User: The target is a cytidylate kinase family protein from a Candidatus Aenigmatarchaeota archaeon: MAKNVIVISGPAGVGKSTLAMMISKKYKTKFYTGSEFFKEIARGLGYNPVGKDWWDTKEGLRFLRERGGNPEIDREVDKIMIRKVNEGNAVVTSWTLPYLGVDGVKIFITASPEERARRISRRDRIPFGKAMKIIKERDGENEELYKKIYGFDIGKDLKAFDFVLNTDRMSAKEVMNAVVEFIETKKIRE

The starting minibinder has 64 residues: MKKEELKPKSKIKGIKLYIIEKDGDESLYIATLGNDLVAYMKAPFDEKELKAFVRFVDKFVKRR

A model of the two together, with the target as the first chain:
């Protein structure tokens, strides 16, 4: 395959962004997430999305509310992502691109809600119960969102993916090694 | 589609290995622990892919 495209999907707290960055560095690809493209859309709408913490500001929360009421914002981000994937040589994180049928290796990493909550609790230094609440809310919001926008049952219809791995009881290094081994197997079959 | 348990077994107690849609260019190789999915791969149906899937599961799924 001349495109060298890898799409990483997964719920909050599974470490998909870290995994995607490590894979991108290993294969010397470009790396994209939706966050930067949402900021570009926000900028075009008159927002000033500056800094890593912008999503937690009053302005960021106002944008997220506008996004929630306007499916076209998500569709536009997905169009940008599809264009980047079609250029080739990219690792991206996306829930929707596998269901939209892009070319590339499509990988879903998952973990139990409890394990994801433990990972978030450690990362953000918050109590487990609070992390669990965040995970449950995020899962529900994403499921409702993409069902509304596209009719997708994200995380339940696994046929969109080439590889699915439950990462419970696995370290980040073990997950990386397993994903790389799968990718190398795919390249050999070509 | 028939789910067929694979003859080579995982070295890991409690892991069961299955294949679905074994006809055609891609088959679905599945590993479960009880009722829980632990790994899923799309790959061609042939003996090399079968052995590779079993080795993959034995290598990465077991961490106890």
């Amino acid at each position: 395959m001349a495109k060298n495209v890898i799409v990483i999907s997964g719920p909050a707290g599974v470490g998909k962004s870290t995994l995607a960055m490590m894979i991108s560095k290993k294969y010397k690809t470009k790396f994209y997430t939706g966050s930067e493209f949402f900021k570009e859309i926000a900028r075009g709408l008159g927002y000033n999305p500056v800094g890593k913490d912008w999503w937690d500001t009053k302005e960021g929360l106002r944008f997220l509310r506008e996004r929630g009421g306007n499916p076209e914002i998500d569709r536009e981000v997905d169009k940008i992502m599809i264009r980047k994937v079609n250029e080739g040589n990219a690792v991206v994180t996306s829930w929707t691109l596998p269901y939209l049928g892009v070319d590339g290796v499509k990988i879903f990493i998952t973990a139990s809600p409890e394990e994801r909550a433990r990972r978030i609790s450690r990362r953000d230094r918050i109590p487990f119960g609070k992390a669990m609440k965040i995970i449950k809310e995020r899962d529900g919001e994403n499921e409702e969102l993409y069902k509304k926008i596209y009719g997708f049952d994200i995380g339940k219809d696994l046929k969109a993916f080439d590889f699915v791995l439950n990462t419970d009881r696995m370290s980040a290094k073990e997950v990386m090694n397993a994903v790389v081994e799968f990718i190398e197997t795919k390249k050999i079959r070509e | 589609m028939k789910k067929e348990e694979l003859k080579p077994k995982s070295k890991i107690k409690g892991i069961k290995l299955y294949i679905i849609e074994k006809d055609g260019d891609e088959s679905l190789y599945i590993a479960t622990l009880g009722n829980d999915l632990v790994a899923y791969m799309k790959a061609p149906f042939d003996e090399k892919e079968l052995k590779a899937f079993v080795r993959f599961v034995d290598k990465f799924v077991k961490r106890r």

Where do they meet?

Reply: The binder's fourth strand pairs with a target strand, making backbone hydrogen bonds to Asp162, Val164 and Asn166. The binder's helix lays Phe56 and Phe60 against a target helix around Ala178, with salt bridges nearby. All structures and outcomes here are computed, not measured.

User: Binder Val61, in the helix, has no steady target contact, and terminal Arg64 lies against target Arg169. Predict the consequence of Val61Leu with Arg64Trp for target engagement.

Reply: Probably stronger engagement, and this becomes the running best. Trp64 rests on target Asn166, Asp168 and Arg169, while Leu61 grazes Leu165 and Met170. Relieving repulsion between arginines and adding nonpolar surface may both help, but neither substitution is tested alone.

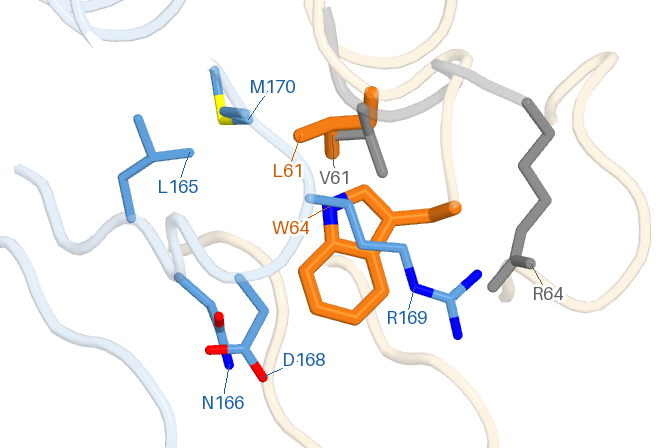
Val61Leu and Arg64Trp near target Leu165, Asn166 and Arg169, with old side chains gray, new ones orange and target residues blue. Throughout, dashed lines are the polar contacts of just the one model drawn; a bond that most other predictions lack is treated as absent in the text.

User: Binder Ala43, on the pairing strand, brushes target Arg189, and Phe56 sits on target Phe163 and Ala178. Any binding benefit from Ala43Gly with Phe56Tyr?

Reply: None. The pair is a large predicted liability and is dropped. No reliable bound arrangement emerges, so I can only infer that glycine loosens the strand or that the hydroxyl suits the nonpolar patch poorly.

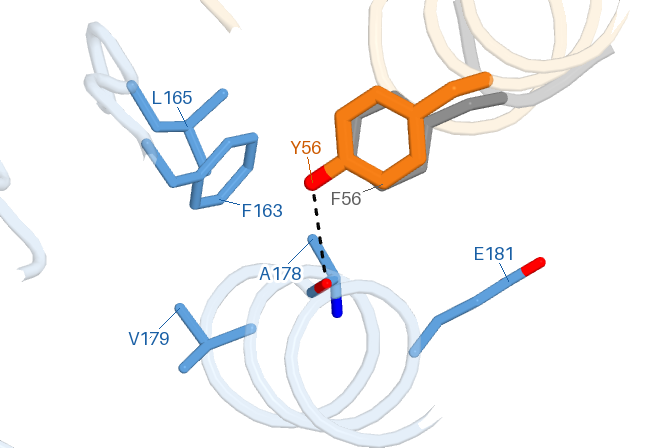
Phe56Tyr beside target Phe163, Ala178 and Glu181.

User: Binder Glu26, on the third strand, forms a salt bridge with target Lys186 but lies near like-charged Asp162. In the binder's helix, Arg63 contacts target Arg169 and Glu174. Should I expect Glu26Tyr with Arg63Glu to leave binding intact, or change it?

Reply: Expect a change, much for the worse, so the running best stands. The binder cannot be placed with confidence. Glu63 might repel target Glu174, though Tyr26 could also be responsible.

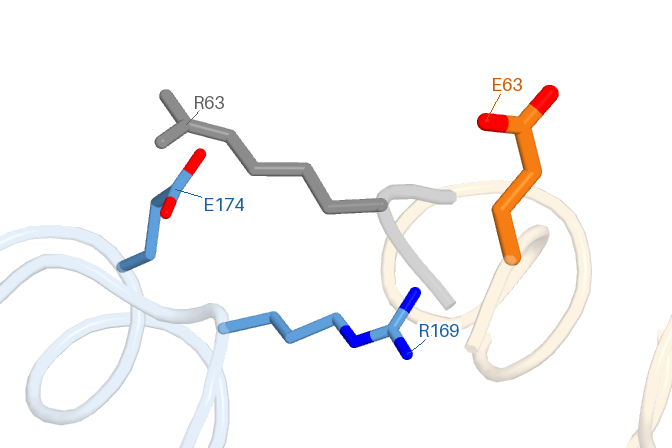
Arg63Glu overlaid on the earlier pose, with target Arg169 and Glu174.

User: Binder Met41, on the pairing strand, contacts target Phe163 and Phe182. Say whether Met41Ile hurts or helps binding.

Reply: It helps in the prediction and is carried forward. Ile41 keeps both partners, while binder Phe56 gains target Phe182 and binder Phe60 gains target Phe163, although some strand hydrogen bonds disappear. Isoleucine is less flexible and favors strands, which may organize this hydrophobic cluster.

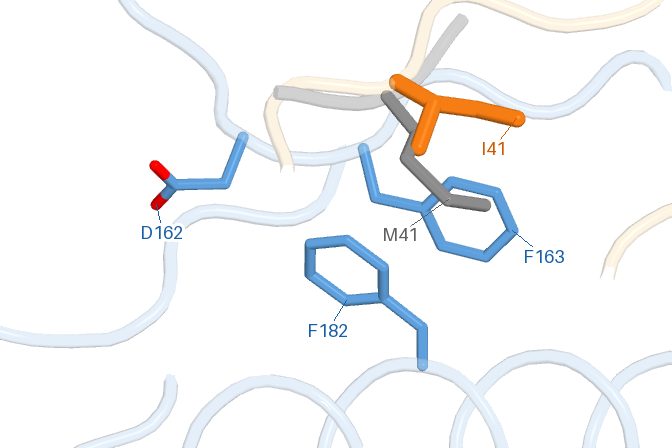
Met41Ile with target Asp162, Phe163 and Phe182.

User: Binder Glu26 and Arg63 form salt bridges with target Lys186 and Glu174, respectively. Is Glu26Lys with Arg63Trp likely to strengthen binding?

Reply: No, it probably weakens it, and neither is kept. Lys26 has no steady partner, while Trp63 spreads over target Glu174, Asn177, Ala178 and Glu181. The added packing may not repay the lost charge pairs.

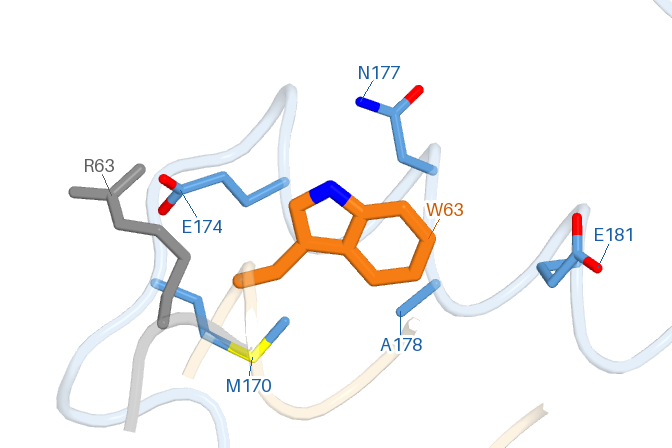
Arg63Trp with target Glu174, Asn177, Ala178 and Glu181.

User: Binder Ala39, on the pairing strand, lightly touches target Val164 and Leu165, and Glu26 still pairs with target Lys186. Which direction does binding move with Glu26Thr and Ala39Ile?

Reply: Sharply downward, as modelled, so both are discarded. There is no dependable complex to inspect, and this step cannot separate their effects.

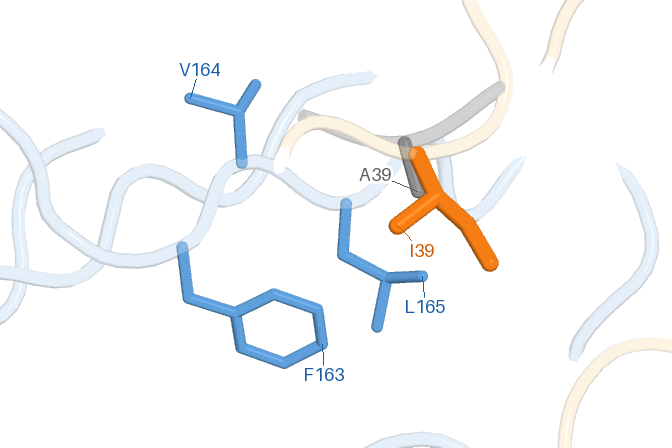
Ala39Ile beside target Phe163, Val164 and Leu165.

User: Binder Lys42, on the pairing strand, hydrogen-bonds through its backbone to target Asp162 and Lys186. Phe45, in the following loop, leans on target Thr185. Predict the consequence of Lys42Tyr with Phe45Met.

Reply: Probably far weaker engagement, leaving the running best unchanged. The binder finds no convincing placement. Either substitution might disturb the passage from strand to helix.

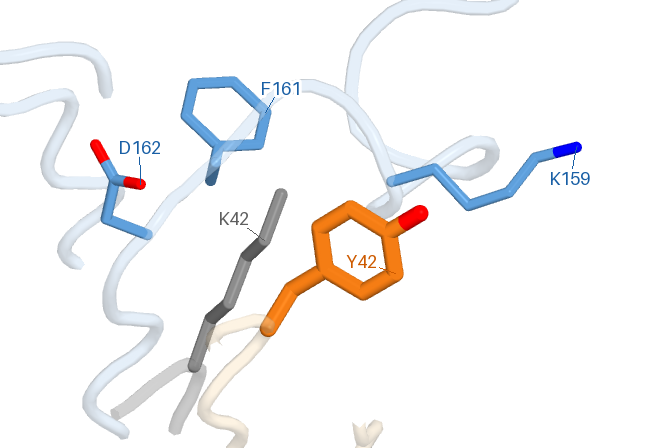
Lys42Tyr near target Lys159, Phe161 and Asp162.

User: Binder Phe56 now lies against target Glu181, Phe182 and Thr185. Any benefit from Phe56Tyr alone?

Reply: None. It is a predicted liability, so Phe56 stays. Tyr56 contacts target Phe163, Ala178 and Glu181 and hydrogen-bonds to the Ala178 backbone, but binder Phe60 loses target Phe163 and Leu165. Satisfying the hydroxyl seems to cost hydrophobic packing.

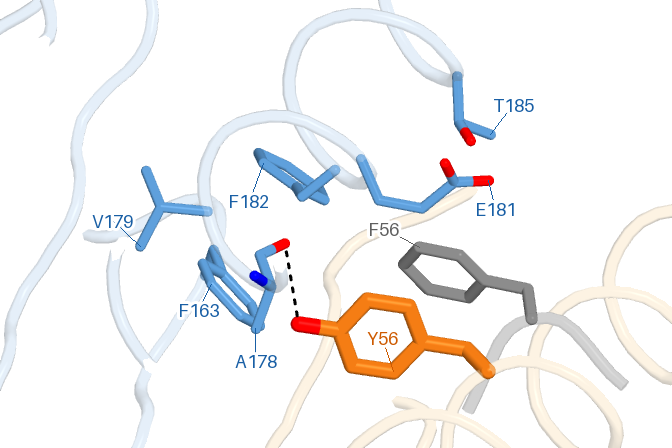
Phe56Tyr among target Phe163, Ala178, Glu181 and Phe182.

User: One helical turn along, binder Phe60 covers target Phe163, Leu165 and Ala178. Should I expect Phe60Tyr to leave binding intact?

Reply: Expect a change for the worse, so Phe60 is retained. Tyr60 lies on target Asn177, Ala178 and Glu181, hydrogen-bonding to the last. Its polar tip plausibly draws the ring away from the nonpolar strand residues.

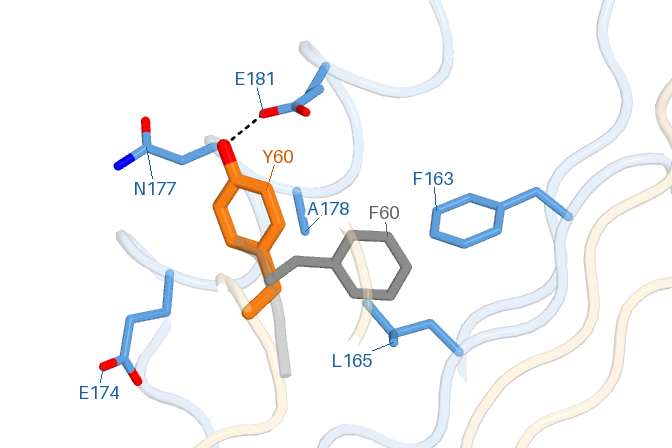
Phe60Tyr with target Phe163, Leu165, Ala178 and Glu181.

User: Binder Ile15 sits in a loop without lasting target contact. Say whether Ile15Val hurts or helps.

Reply: It hurts predicted binding and is not kept. Val15 makes no steady contact either, yet binder Phe56 loses target Glu181 and Phe182. The smaller side chain may act indirectly, through the binder's own packing.

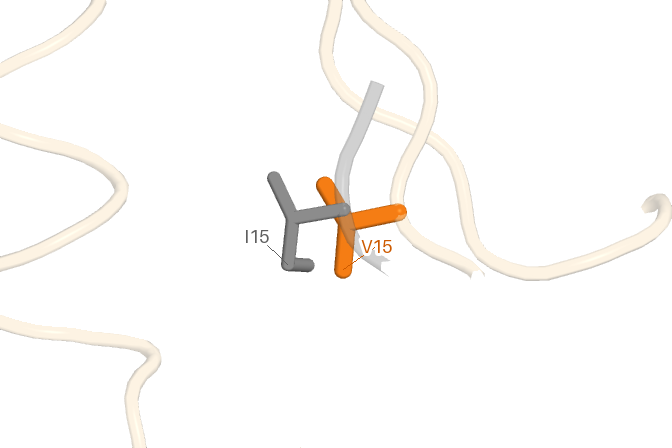
Ile15Val, with no target residue close enough to draw.

User: Binder Leu33, on the third strand, just reaches target Arg169. Is Leu33Met likely to strengthen binding?

Reply: No, it probably weakens it greatly, so Leu33 stays. Met33 loses that touch, the salt bridge from binder Glu26 disappears, and Phe56 changes partners. The faint local contact does not explain so large an effect.

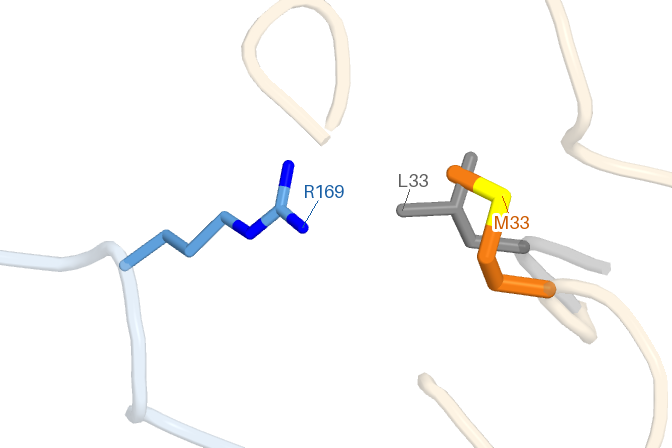
Leu33Met near target Arg169.

User: Binder Lys59, in the helix, forms a salt bridge with target Glu181. Which direction does binding move with Lys59Arg?

Reply: Downward in the prediction, so lysine remains. Arg59 makes the same bridge, and the contacts leave the difference unexplained.

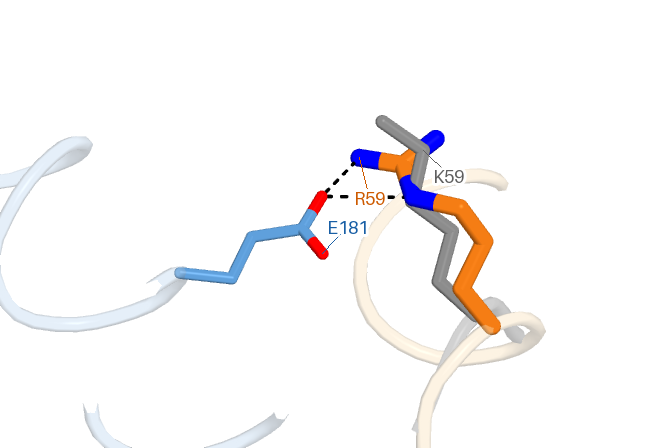
Lys59Arg beside target Glu181.

User: Binder Glu21, on the second strand, skims target Lys159. Predict the consequence of Glu21Asp.

Reply: Probably weaker engagement, and it is set aside. Asp21 has no steady contact, the binder shifts, and Ile41 loses target Phe182. That rearrangement may matter more than the acid's shorter reach.

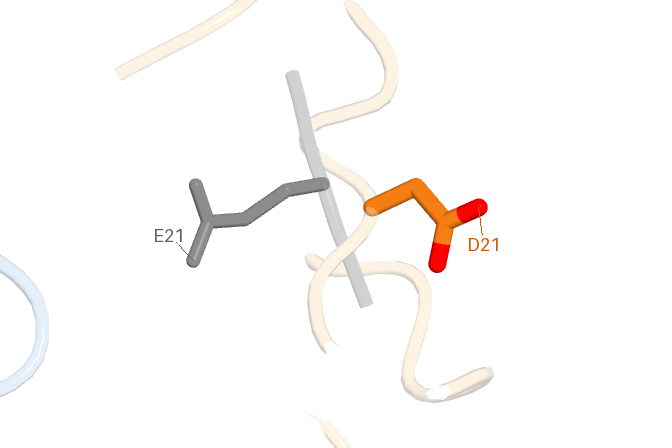
Glu21Asp, with the old binder overlaid on the new pose and no target residue close enough to draw.

User: Binder Ala39 still only brushes target Val164 and Leu165. Any benefit from Ala39Leu?

Reply: Yes, a predicted benefit, and it joins the running best. Leu39 only grazes target Phe163 and Val164, but binder Leu37 gains contacts with target Val164 and Asn166, and binder Ile12 reaches target Arg169. Binder Glu26 loses both its salt bridge and its like-charge neighbor. The added bulk may improve how the strand sits.

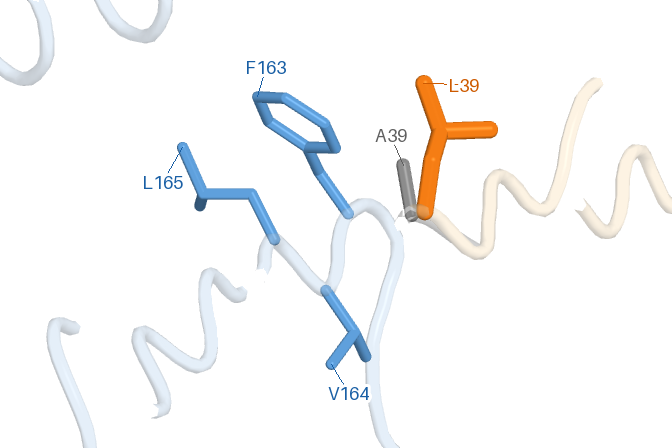
Ala39Leu beside target Phe163, Val164 and Leu165.

User: Binder Glu26 now has no steady target partner. Should I expect Glu26Met to leave binding intact, or change it?

Reply: Expect a large change for the worse, so Glu26 stays. Met26 also lacks a partner, but the pose shifts, and binder Ile12 and Leu37 lose their packing against the target. The cause is presumably indirect.

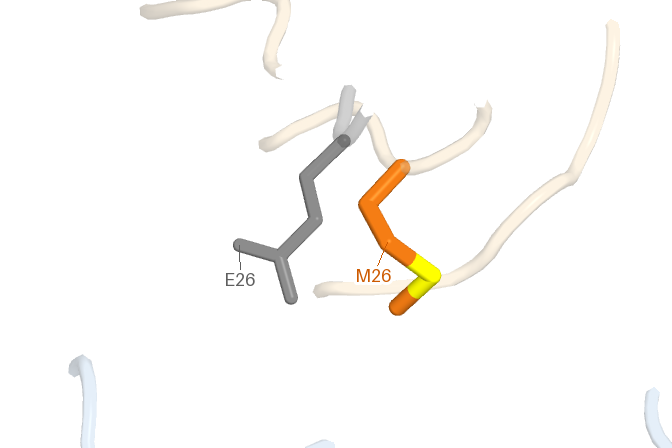
Glu26Met, with no target residue close enough to draw.

User: Which design is best overall?

Reply: The one carrying Ala39Leu, Met41Ile, Val61Leu and Arg64Trp, which has a confidently modelled interface and is predicted to bind far better than the start: MKKEELKPKSKIKGIKLYIIEKDGDESLYIATLGNDLVLYIKAPFDEKELKAFVRFVDKFLKRW

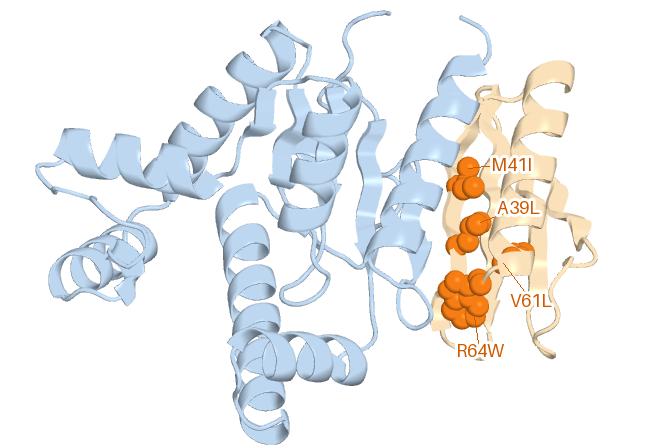
The final complex, with the target pale blue, the binder pale orange and the substituted side chains as orange spheres.

User: What does this target want from a binder?

Reply: The predictions favor backbone pairing from binder Val38, Tyr40 and Lys42 to target Asn166, Val164 and Asp162, with leucine at binder position 39. Beside that strand, they favor nonpolar Ile41, Phe53, Phe56 and Phe60 over the target patch around Phe163 and Phe182. At the rim, binder Lys59 and Arg63 pair with target Glu181, and binder Glu49 with target Arg189. Leu61 and Trp64 are favored as a pair, with the tryptophan replacing a positive charge beside target Arg169.

They disfavor tyrosine at binder positions 56 and 60, despite its added hydrogen bonds, and arginine at 59. They also favor keeping Ile15, Glu21, Glu26 and Leu33, where substitutions weaken predicted binding even though these binder residues hardly meet the target.